The target was an EthD family reductase from the Rhizobium/Agrobacterium group, possibly a single domain of it. The site was a largely helical surface bordered by loops and a strand. The binder was an antibody Fv, with heavy (HC) and light (LC) chains each numbered sequentially, not by an antibody scheme. All structures and binding outcomes were computed, not measured.

Target: MRLAPGKYFLAAGAIWLAMTGAAFAEVTLNVSYSGNSSSHFDRDYYVRMHLPLVQKSWGSYGFEACSAFFPSDDKVGVVAVAVCKFKDKQSLDNAFNSSATAAVLDDVKNFTDLMPNRTISTPF

Starting Fv: VH: QVQLVQSGAEVKKPGSSVKVSCKASGGTFSDYYIGWVRQAPGQGLEWMGVIDPDDGTTDYPQRFQGRVTITADESTATAYMELRSLRSDDTAVYYCARREKYDLGPGGFAYWGQGTLVTVSS VL: DIQMTQSPSSLSASVGDRVTITCRASDMNVYFLNWYQHKPGEAPKLLIYSIGKLATGVPSRFSGSGSGTDFTLTINNLQPEDFATYYCQQYYHNLVSFGGGTKVEIK

Here is the predicted structure of the unmutated complex.
Amino acid sequence: MRLAPGKYFLAAGAIWLAMTGAAFAEVTLNVSYSGNSSSHFDRDYYVRMHLPLVQKSWGSYGFEACSAFFPSDDKVGVVAVAVCKFKDKQSLDNAFNSSATAAVLDDVKNFTDLMPNRTISTPF
Amino acid sequence: QVQLVQSGAEVKKPGSSVKVSCKASGGTFSDYYIGWVRQAPGQGLEWMGVIDPDDGTTDYPQRFQGRVTITADESTATAYMELRSLRSDDTAVYYCARREKYDLGPGGFAYWGQGTLVTVSS
Amino acid sequence: DIQMTQSPSSLSASVGDRVTITCRASDMNVYFLNWYQHKPGEAPKLLIYSIGKLATGVPSRFSGSGSGTDFTLTINNLQPEDFATYYCQQYYHNLVSFGGGTKVEIK
């Protein structure tokens, strides 16, 4: 009777790696800009220039997509929201910590003088 | 309110080790990086390394590789820095510092502990 | 590692002066550069992040500029509370290094 210890170790190792190779849940980076109807926010630039720059900058880091939303009621205190999806939190962390993020952060002055507020969330 | 509270001053002999604690409060501990910086008397700020408390990933500058170990305990929201094989030129004030992962640009540390004086003498 | 060279190492100035401190990276472009103020007996205080952005609560008399390898911290209308040591700090792929510091002293 031949027992191949290497086969047991490989199978156990494969099971262990599959069970410990935790799937990171999809995350969103939520970017909001507080303001009102008097605030400067160039929506056309944001959608046509900034979001493509984000795609270019973070596309190799598990970035999936950003969508922009502009509240129709200025009394809510928010002038723009972007929801940017990443494969997982590690991908988001790798993207944000990359040198490519410098271009994304520097571009904000080209569409607003408002400070972005950034949070993370998981899809419901 | 964000606070970083460090353990108290220590006097150590050459060849021993020291472990400084940094208890964080405010926000979710795993949402920031904890870095360590020291300042020897009459010297500038010196980087010692960083931990991501979420997964325990660390990064150390070459000069501290093999001598420093940074750890984190998420259940107590506490980071630790251990420096081994102490020498007299390790006498310094040791700071922990917190960087928000997403609010500021990479590498900016907005919140600092009060500092821990470690004196290494015979 | 990236070495950050600050100049001058010290300077003397009077209240109301404009002072300029420079920071130069050794071997490669720096994209994330921060400035800290440090006073004896206190922890360092973040002043400027991402080259030119003011940290919360920092007066507008502080400003940062630069790109590539050369960066500047400027203090306009120097105040008594501004006498301190200033450090630049770069970040690249978890590599962090500080400049040697610039001590701003009262004349």
């Amino acid at each position: 009777m031949r027992l191949a210890p290497g086969k047991y170790f490989l199978a156990a190792g494969a099971i262990w790696l599959a069970m410990t190779g935790a799937a990171f849940a999809e995350v969103t980076l939520n970017v909001s800009y507080s303001g009102n109807s008097s605030s400067h926010f160039d929506r056309d630039y944001y959608v046509r220039m900034h979001l493509p720059l984000v795609q270019k900058s973070w596309g190799s880091y598990g970035f999936e997509a950003c969508s922009a939303f502009f509240p129709s009621d200025d009394k809510v205190g928010v002038v723009a929201v972007a929801v940017c999806k990443f494969k997982d939190k590690q991908s988001l962390d790798n993207a944000f910590n990359s040198s490519a993020t410098a271009a994304v952060l520097d571009d904000v002055k080209n569409f607003t003088d408002l400070m972005p507020n950034r949070t993370i969330s998981t899809p419901f | 309110q964000v606070q970083l509270v460090q353990s108290g001053a220590e006097v150590k002999k050459p060849g021993s080790s020291v472990k400084v604690s940094c208890k964080a409060s405010g926000g979710t501990f795993s949402d920031y990086y904890i870095g360590w910086v020291r300042q020897a008397p009459g010297q500038g700020l010196e980087w010692m390394g960083v931990i991501d408390p979420d997964d325990g990933t660390t990064d150390y500058p070459q000069r501290f590789q093999g001598r420093v170990t940074i750890t984190a305990d998420e259940s107590t929201a506490t980071a630790y820095m251990e420096l081994r094989s102490l020498r007299s030129d390790d006498t310094a004030v040791y700071y922990c510092a917190r960087r928000e992962k997403y609010d500021l640009g990479p590498g900016g540390f907005a919140y600092w502990g009060q500092g821990t004086l470690v004196t290494v003498s015979s | 590692d990236i070495q950050m060279t600050q100049s001058p190492s010290s300077l003397s100035a009077s209240v109301g002066d404009r002072v300029t401190i420079t920071c130069r990276a050794s071997d490669m472009n720096v994209y994330f550069l921060n400035w800290y103020q440090h006073k004896p007996g206190e922890a360092p205080k973040l002043l400027i992040y991402s080259i030119g952005k003011l940290a919360t609560g920092v007066p507008s008399r502080f400003s940062g500029s630069g790109s590539g390898t050369d960066f500047t911290l400027t203090i306009n209308n120097l105040q008594p509370e501004d006498f301190a040591t200033y450090y630049c700090q770069q970040y690249y792929h978890n590599l962090v290094s500080f400049g040697g510091g610039t001590k701003v002293e009262i004349k």

The site ran from target Lys89 to Leu105 and extended to Met115, Arg118 and Ile120. Below, binder residues carry HC or LC, and unprefixed residues belong to the target. Each round was compared with the parent sequence, the best design up to that point.

Round 1 combined HC D55Y/P106D. HC Asp55 had no steady contact, while HC Pro106, in CDR-H3, lay against Phe96 and Asn97. Benchmarked against the parent sequence, the variant ranked lower for predicted binding and was discarded. It could not be placed confidently on the target. A carboxylate beside the Phe96 ring may have been unfavorable, although the mutations were not separated.

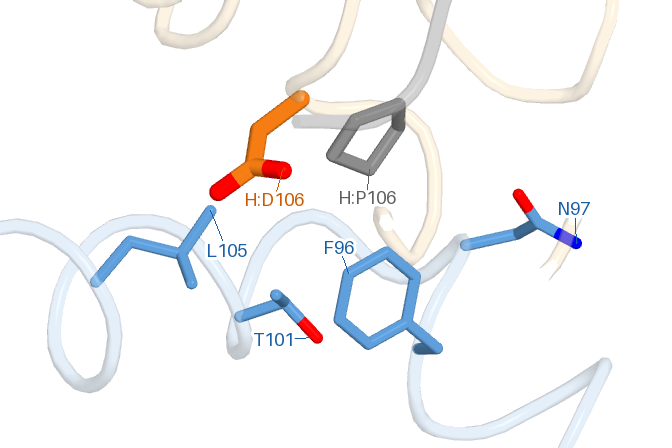
HC P106D overlaid on the parent pose near Phe96 and Asn97, with the old side chain in gray, the new one in orange and target residues in blue. Here and below, any dashes link polar atoms that lie close in one sampled model; the text goes by what most predictions agree on, which may be fewer bonds.

Round 2 made HC P106L alone, at the same contact with Phe96 and Asn97. In predicted binding, the advantage went to the parent sequence. No reliable pose emerged. Because leucine retained nonpolar character, the position probably depended on proline's compact ring or its restraint of the loop backbone.

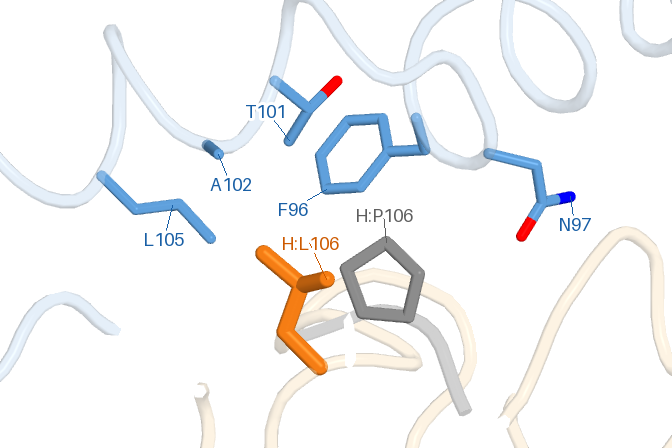
HC P106L near Phe96, Asn97 and Leu105.

Round 3 introduced LC Y92D/H93S in CDR-L3, where LC Tyr92 grazed Ser99 and LC His93 had no consistent partner. The modelled interaction benefited, and the variant became the parent sequence. LC Asp92 still only grazed Ser99, and LC Ser93 brushed Asn97, but the pose shifted and HC Asp52 gained a salt bridge with Lys89. The smaller side chains may have let the Fv settle differently.

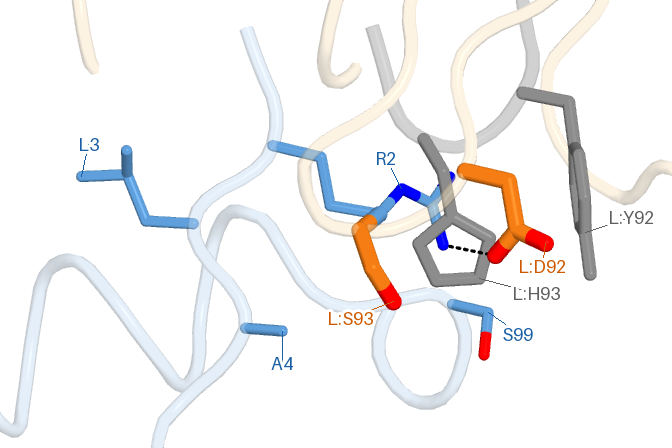
LC Y92D/H93S with Ser99, Arg2, Leu3 and Ala4.

Round 4 paired HC G107K with LC Y91E. HC Gly107 made no lasting contact, and LC Tyr91 rested on Asn97. The pair was expected to weaken the complex greatly and was dropped. With no confident pose, the cause remained open: lysine may have crowded CDR-H3, or glutamate may have been a poor partner for the surface around Asn97.

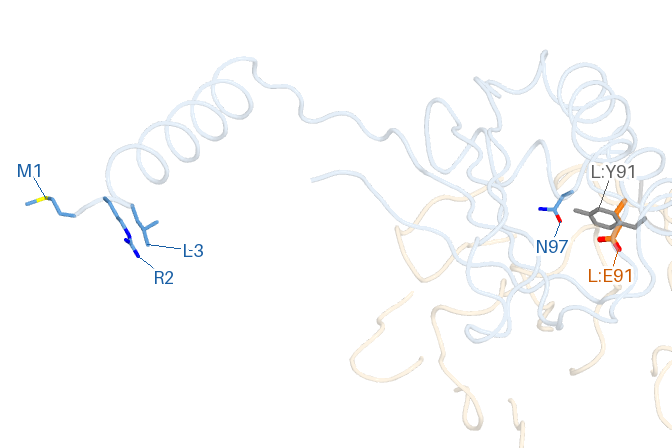
LC Y91E with Asn97, Met1, Arg2 and Leu3.

Round 5 tested HC D54Y/G105L. HC Asp54, in CDR-H2, packed against Lys89 and formed a salt bridge with it, while HC Gly105 skimmed Leu105. The result was judged a loss for predicted binding, and the parent sequence stood. HC Tyr54 kept the packing but could not pair charges, and HC Leu105 found no steady partner. The pose moved, with HC Pro106 trading Asn97 for Leu105. The missing salt bridge was a plausible contributor.

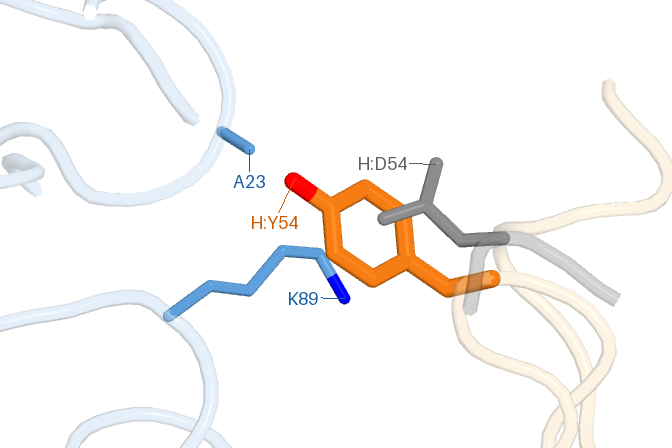
HC D54Y beside Lys89 and Ala23.

Round 6 joined HC Y102T to LC D92W. HC Tyr102, in CDR-H3, packed among Leu29, Leu92, Phe96, Arg118 and Ile120, and hydrogen-bonded to Asp93 and, through a backbone interaction, to Arg118. LC Asp92 only grazed Ser99. On evaluation, this binder was predicted to bind far more weakly than the parent sequence and was set aside. Its placement was unresolved. Threonine was probably too short to fill the tyrosine's site, though the bulky tryptophan may also have interfered.

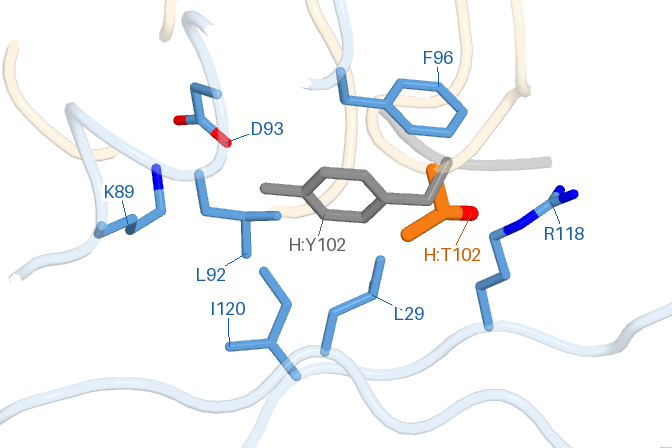
HC Y102T overlaid on the parent pose among Leu92, Asp93, Phe96, Arg118 and Ile120.

Round 7 made the conservative pair HC R99K/Y102F. HC Arg99 hydrogen-bonded to Asn97, and HC Tyr102 held the contacts just described. Against the parent sequence, the variant ranked far lower for predicted binding and was not kept. No dependable pose was found. Charge and aromaticity were preserved, which suggested that the guanidinium group, the phenolic hydroxyl or both were needed for hydrogen bonding.

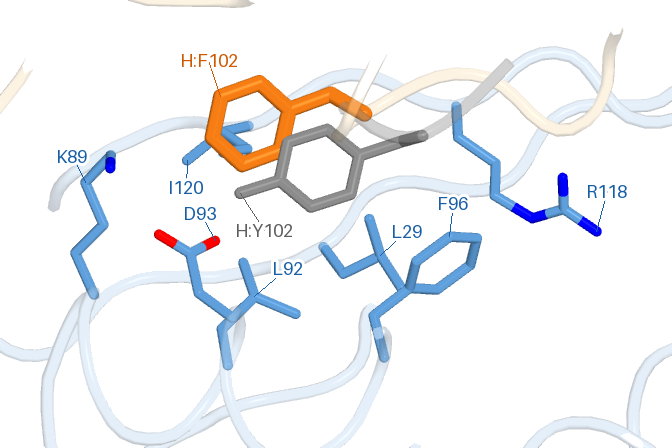
HC Y102F overlaid on the parent pose near Leu92, Asp93, Phe96 and Ile120.

Round 8 examined LC D92Y/N94G, restoring the original tyrosine where LC Asp92 brushed Ser99 and replacing LC Asn94, which had no regular contact. The computed binding comparison favored the parent sequence by a wide margin. The variant lacked a confident pose, which these slight contacts did not explain. Renewed bulk or added flexibility may have unsettled CDR-L3.

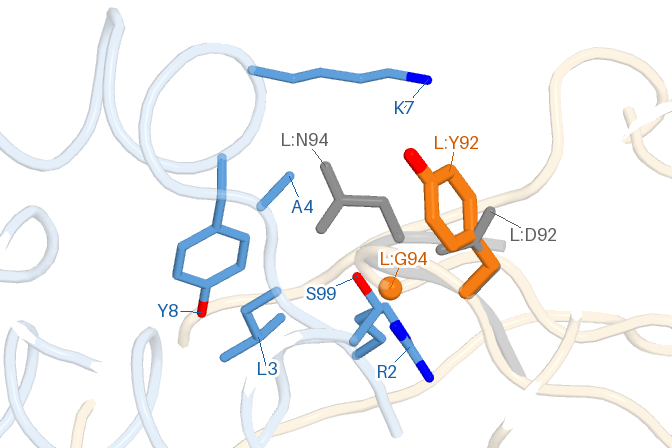
LC D92Y/N94G overlaid on the parent pose with Ser99, Arg2, Leu3 and Ala4.

Round 9 made LC I51K in CDR-L2, at a residue with no steady target contact. The predicted interaction improved, and the mutation was carried forward. The lysine made no steady contact either, but the pose shifted. LC Tyr91 and LC Asn94 gained hydrogen bonds to Asn97, while HC Tyr33 lost its own and HC Asp52 lost its salt bridge with Lys89. The benefit appeared indirect, and its origin was unclear.

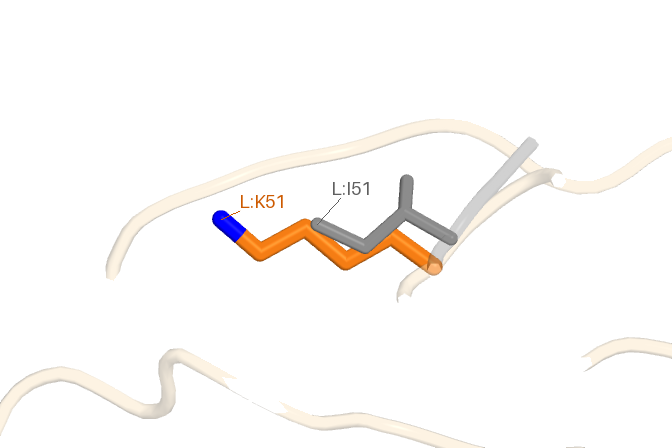
LC I51K, with no target residue near enough to be drawn.

Round 10 tested HC D54G/G105D. HC Asp54 formed the salt bridge with Lys89, and HC Gly105 lightly touched Phe96 and Leu105. These mutations were expected to weaken the complex substantially and were rejected. HC Gly54 lost contact, HC Asp105 lay against Leu105, and the backbone hydrogen bond between HC Tyr102 and Arg118 disappeared. Losing a charge pair while setting a carboxylate on a nonpolar surface could both have been costly.

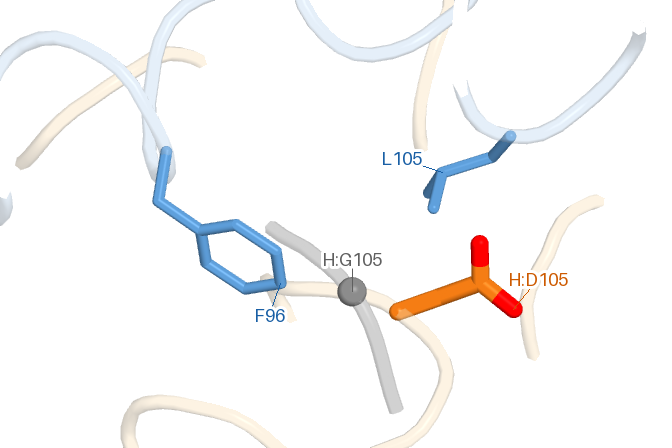
HC G105D beside Phe96 and Leu105.

Round 11 introduced HC S30D/D55F. HC Ser30, in CDR-H1, barely reached Lys89, and HC Asp55 barely reached Gln90. This was judged a gain for predicted binding, and both mutations entered the parent sequence. HC Asp30 packed on Lys89 and formed a backbone hydrogen bond with it, while HC Phe55 covered Lys89 and Gln90. Fuller engagement of this end of the helix apparently outweighed a lost backbone hydrogen bond between LC Ser93 and Asn97, and the approach of HC Asp54 to the like-charged Asp93.

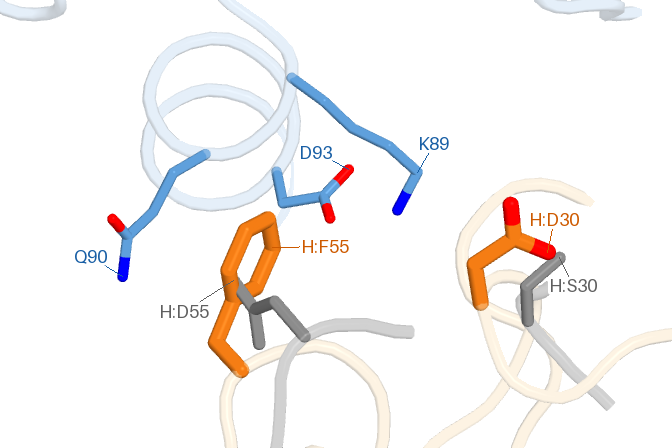
HC S30D/D55F with Lys89, Gln90 and Asp93.

Round 12 combined HC F55N with LC Y91R. HC Phe55 lay on Lys89 and Gln90, and LC Tyr91 both packed against and hydrogen-bonded to Asn97. This binder was predicted to bind more strongly than the parent sequence and replaced it. HC Asn55 hydrogen-bonded to Gln90, and LC Arg91 to both the side chain and backbone of Asn97. Packing also appeared between HC Tyr33 and Asn97, HC Leu104 and Met115, and HC Pro106 and Leu105. Both new side chains plausibly suited their amide partners, but their shares could not be assigned.

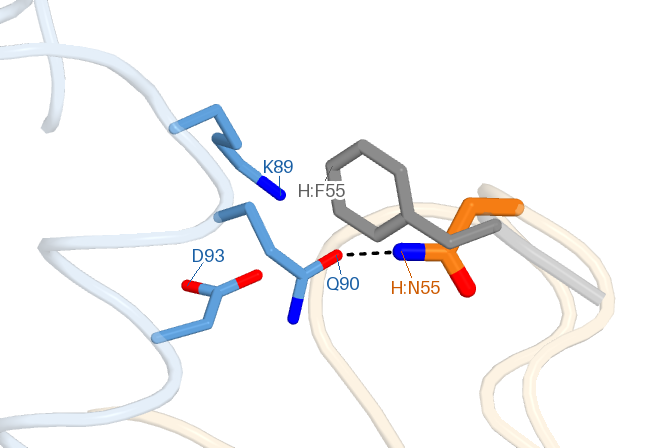
HC F55N with Lys89, Gln90 and Asp93.

Round 13 made HC Y102A alone. The tyrosine packed against Leu92, Arg118 and Ile120 and retained its hydrogen bonds with Asp93 and Arg118. Benchmarked against the parent sequence, the variant ranked far lower for predicted binding and was discarded. It had no reliable pose. This isolated mutation supported the tyrosine's role as an anchor, since a methyl group could supply neither its packing surface nor its hydroxyl.

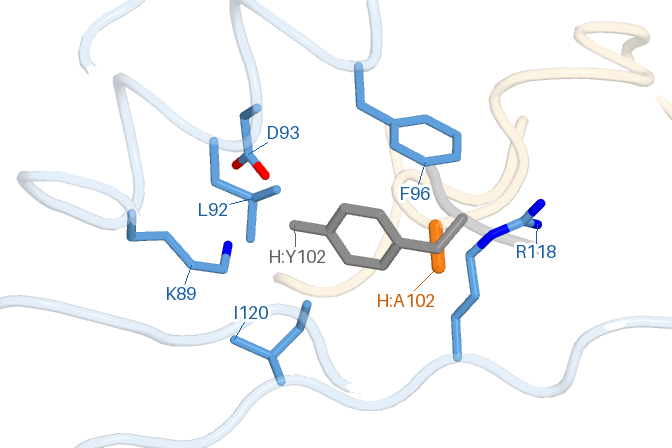
HC Y102A overlaid on the parent pose among Leu92, Asp93, Arg118 and Ile120.

Round 14 paired HC G105Y with LC F32L. HC Gly105 skimmed Leu105, while LC Phe32, in CDR-L1, spread across Ser98, Ser99, Thr101 and Ala102. In modelled binding, the parent sequence held a large advantage. LC Leu32 only grazed that surface. HC Tyr105 packed on Leu105 and LC Asp92 gained a hydrogen bond to Ser99, but HC Lys101 lost packing on Asp93 and HC Tyr102 lost its backbone bond with Arg118. Leucine probably covered these small residues poorly, and the added bulk may have displaced CDR-H3.

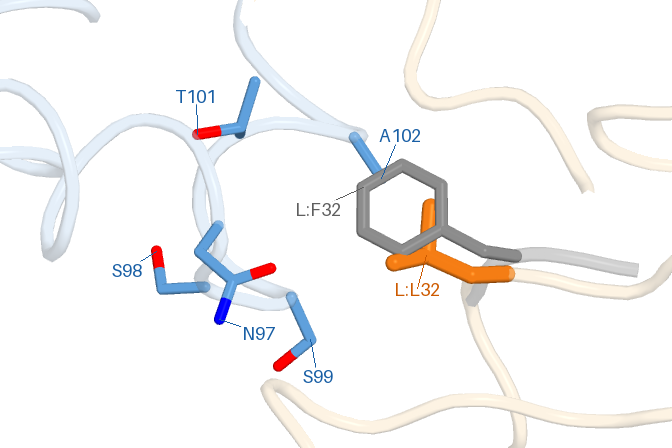
LC F32L with Ser98, Ser99, Thr101 and Ala102.

Round 15 made LC S93T, where the serine brushed Asn97 and Ser98. The predicted interaction was essentially unaffected, and the parent sequence was retained. Threonine made similarly light contact, extending to Ser99. LC Asp92 gained a hydrogen bond to Ser99 and HC Asp30 gained packing on Lys89, while LC Phe32 lost packing on Ser99. This peripheral position seemed to accept either small hydroxyl side chain.

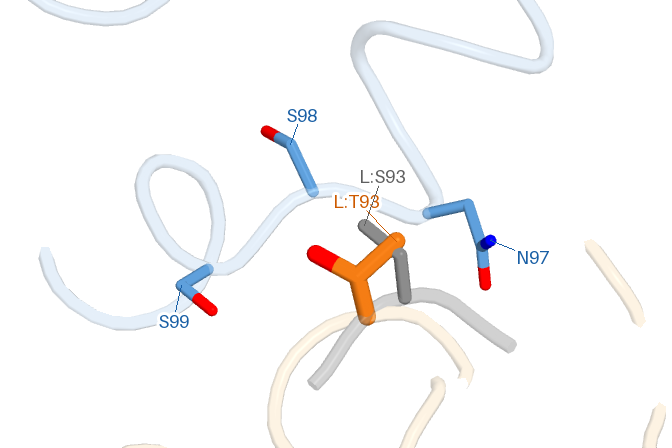
LC S93T with Asn97, Ser98 and Ser99.

Round 16 combined HC Y33K with LC Y31F. HC Tyr33 rested on Asn97, and LC Tyr31 on Ser99 and Ala102. The pair was expected to weaken the complex severely and was not adopted. No confident placement was obtained. Replacing a ring with a flexible cation beside Asn97 seemed the greater disturbance, but a role for the LC Tyr31 hydroxyl was not excluded.

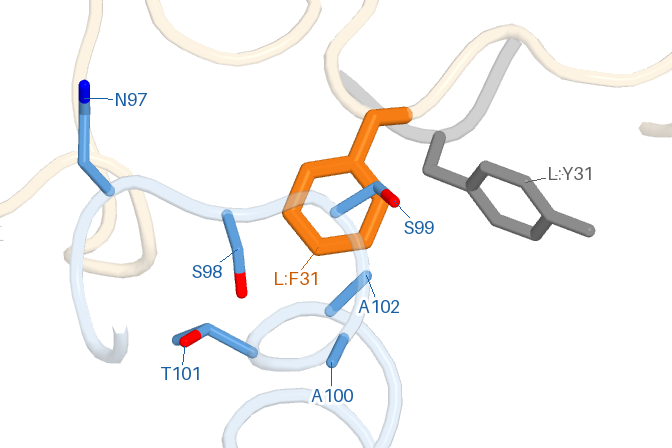
LC Y31F overlaid on the parent pose near Ser99 and Ala102.

The best design overall came from round 12 and carried HC S30D/D55N and LC I51K/Y91R/Y92D/H93S. It ranked far above the starting Fv in predicted binding, with a confidently modelled interface.

Final Fv: VH: QVQLVQSGAEVKKPGSSVKVSCKASGGTFDDYYIGWVRQAPGQGLEWMGVIDPDNGTTDYPQRFQGRVTITADESTATAYMELRSLRSDDTAVYYCARREKYDLGPGGFAYWGQGTLVTVSS VL: DIQMTQSPSSLSASVGDRVTITCRASDMNVYFLNWYQHKPGEAPKLLIYSKGKLATGVPSRFSGSGSGTDFTLTINNLQPEDFATYYCQQRDSNLVSFGGGTKVEIK

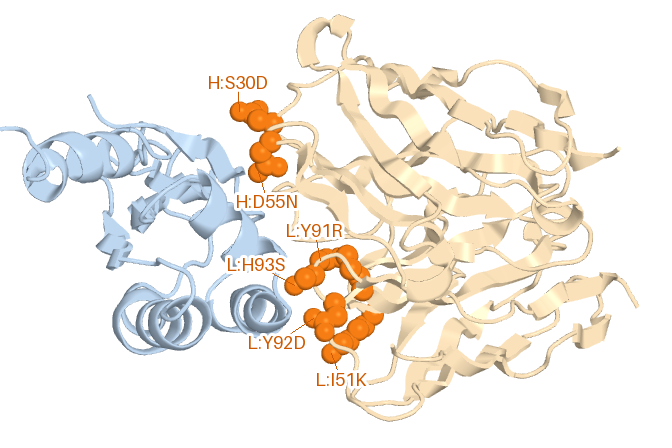
The final complex, with the target in pale blue, the binder in pale orange and side chains that differ from the start as orange spheres.

Overall, the predictions favored a tyrosine anchor at HC position 102, packed against Leu92, Arg118 and Ile120 and hydrogen-bonded to Asp93, which also formed a salt bridge with HC Lys101. Around Asn97, they favored hydrogen-bonding side chains at HC Arg99, LC Arg91 and LC Asn94, supported by the HC Tyr33 ring. The Lys89 and Gln90 end was best served by HC Asp30, HC Asp54 and HC Asn55, and the small residues from Ser98 to Ala102 by the aromatic LC Tyr31 and LC Phe32. HC Leu104 and HC Pro106 supplied nonpolar contact with Met115 and Leu105, while small polar residues at LC positions 92 and 93 and the indirectly acting LC Lys51 accompanied gains.

The predictions disfavored replacing HC Tyr102 or HC Pro106, each shown by a single mutation. On the weaker evidence of paired mutations, they also disfavored removing the HC Asp54 charge, shrinking LC Phe32, placing an acid at LC position 91 or a large aromatic at LC position 92, and enlarging HC Gly105 or HC Gly107.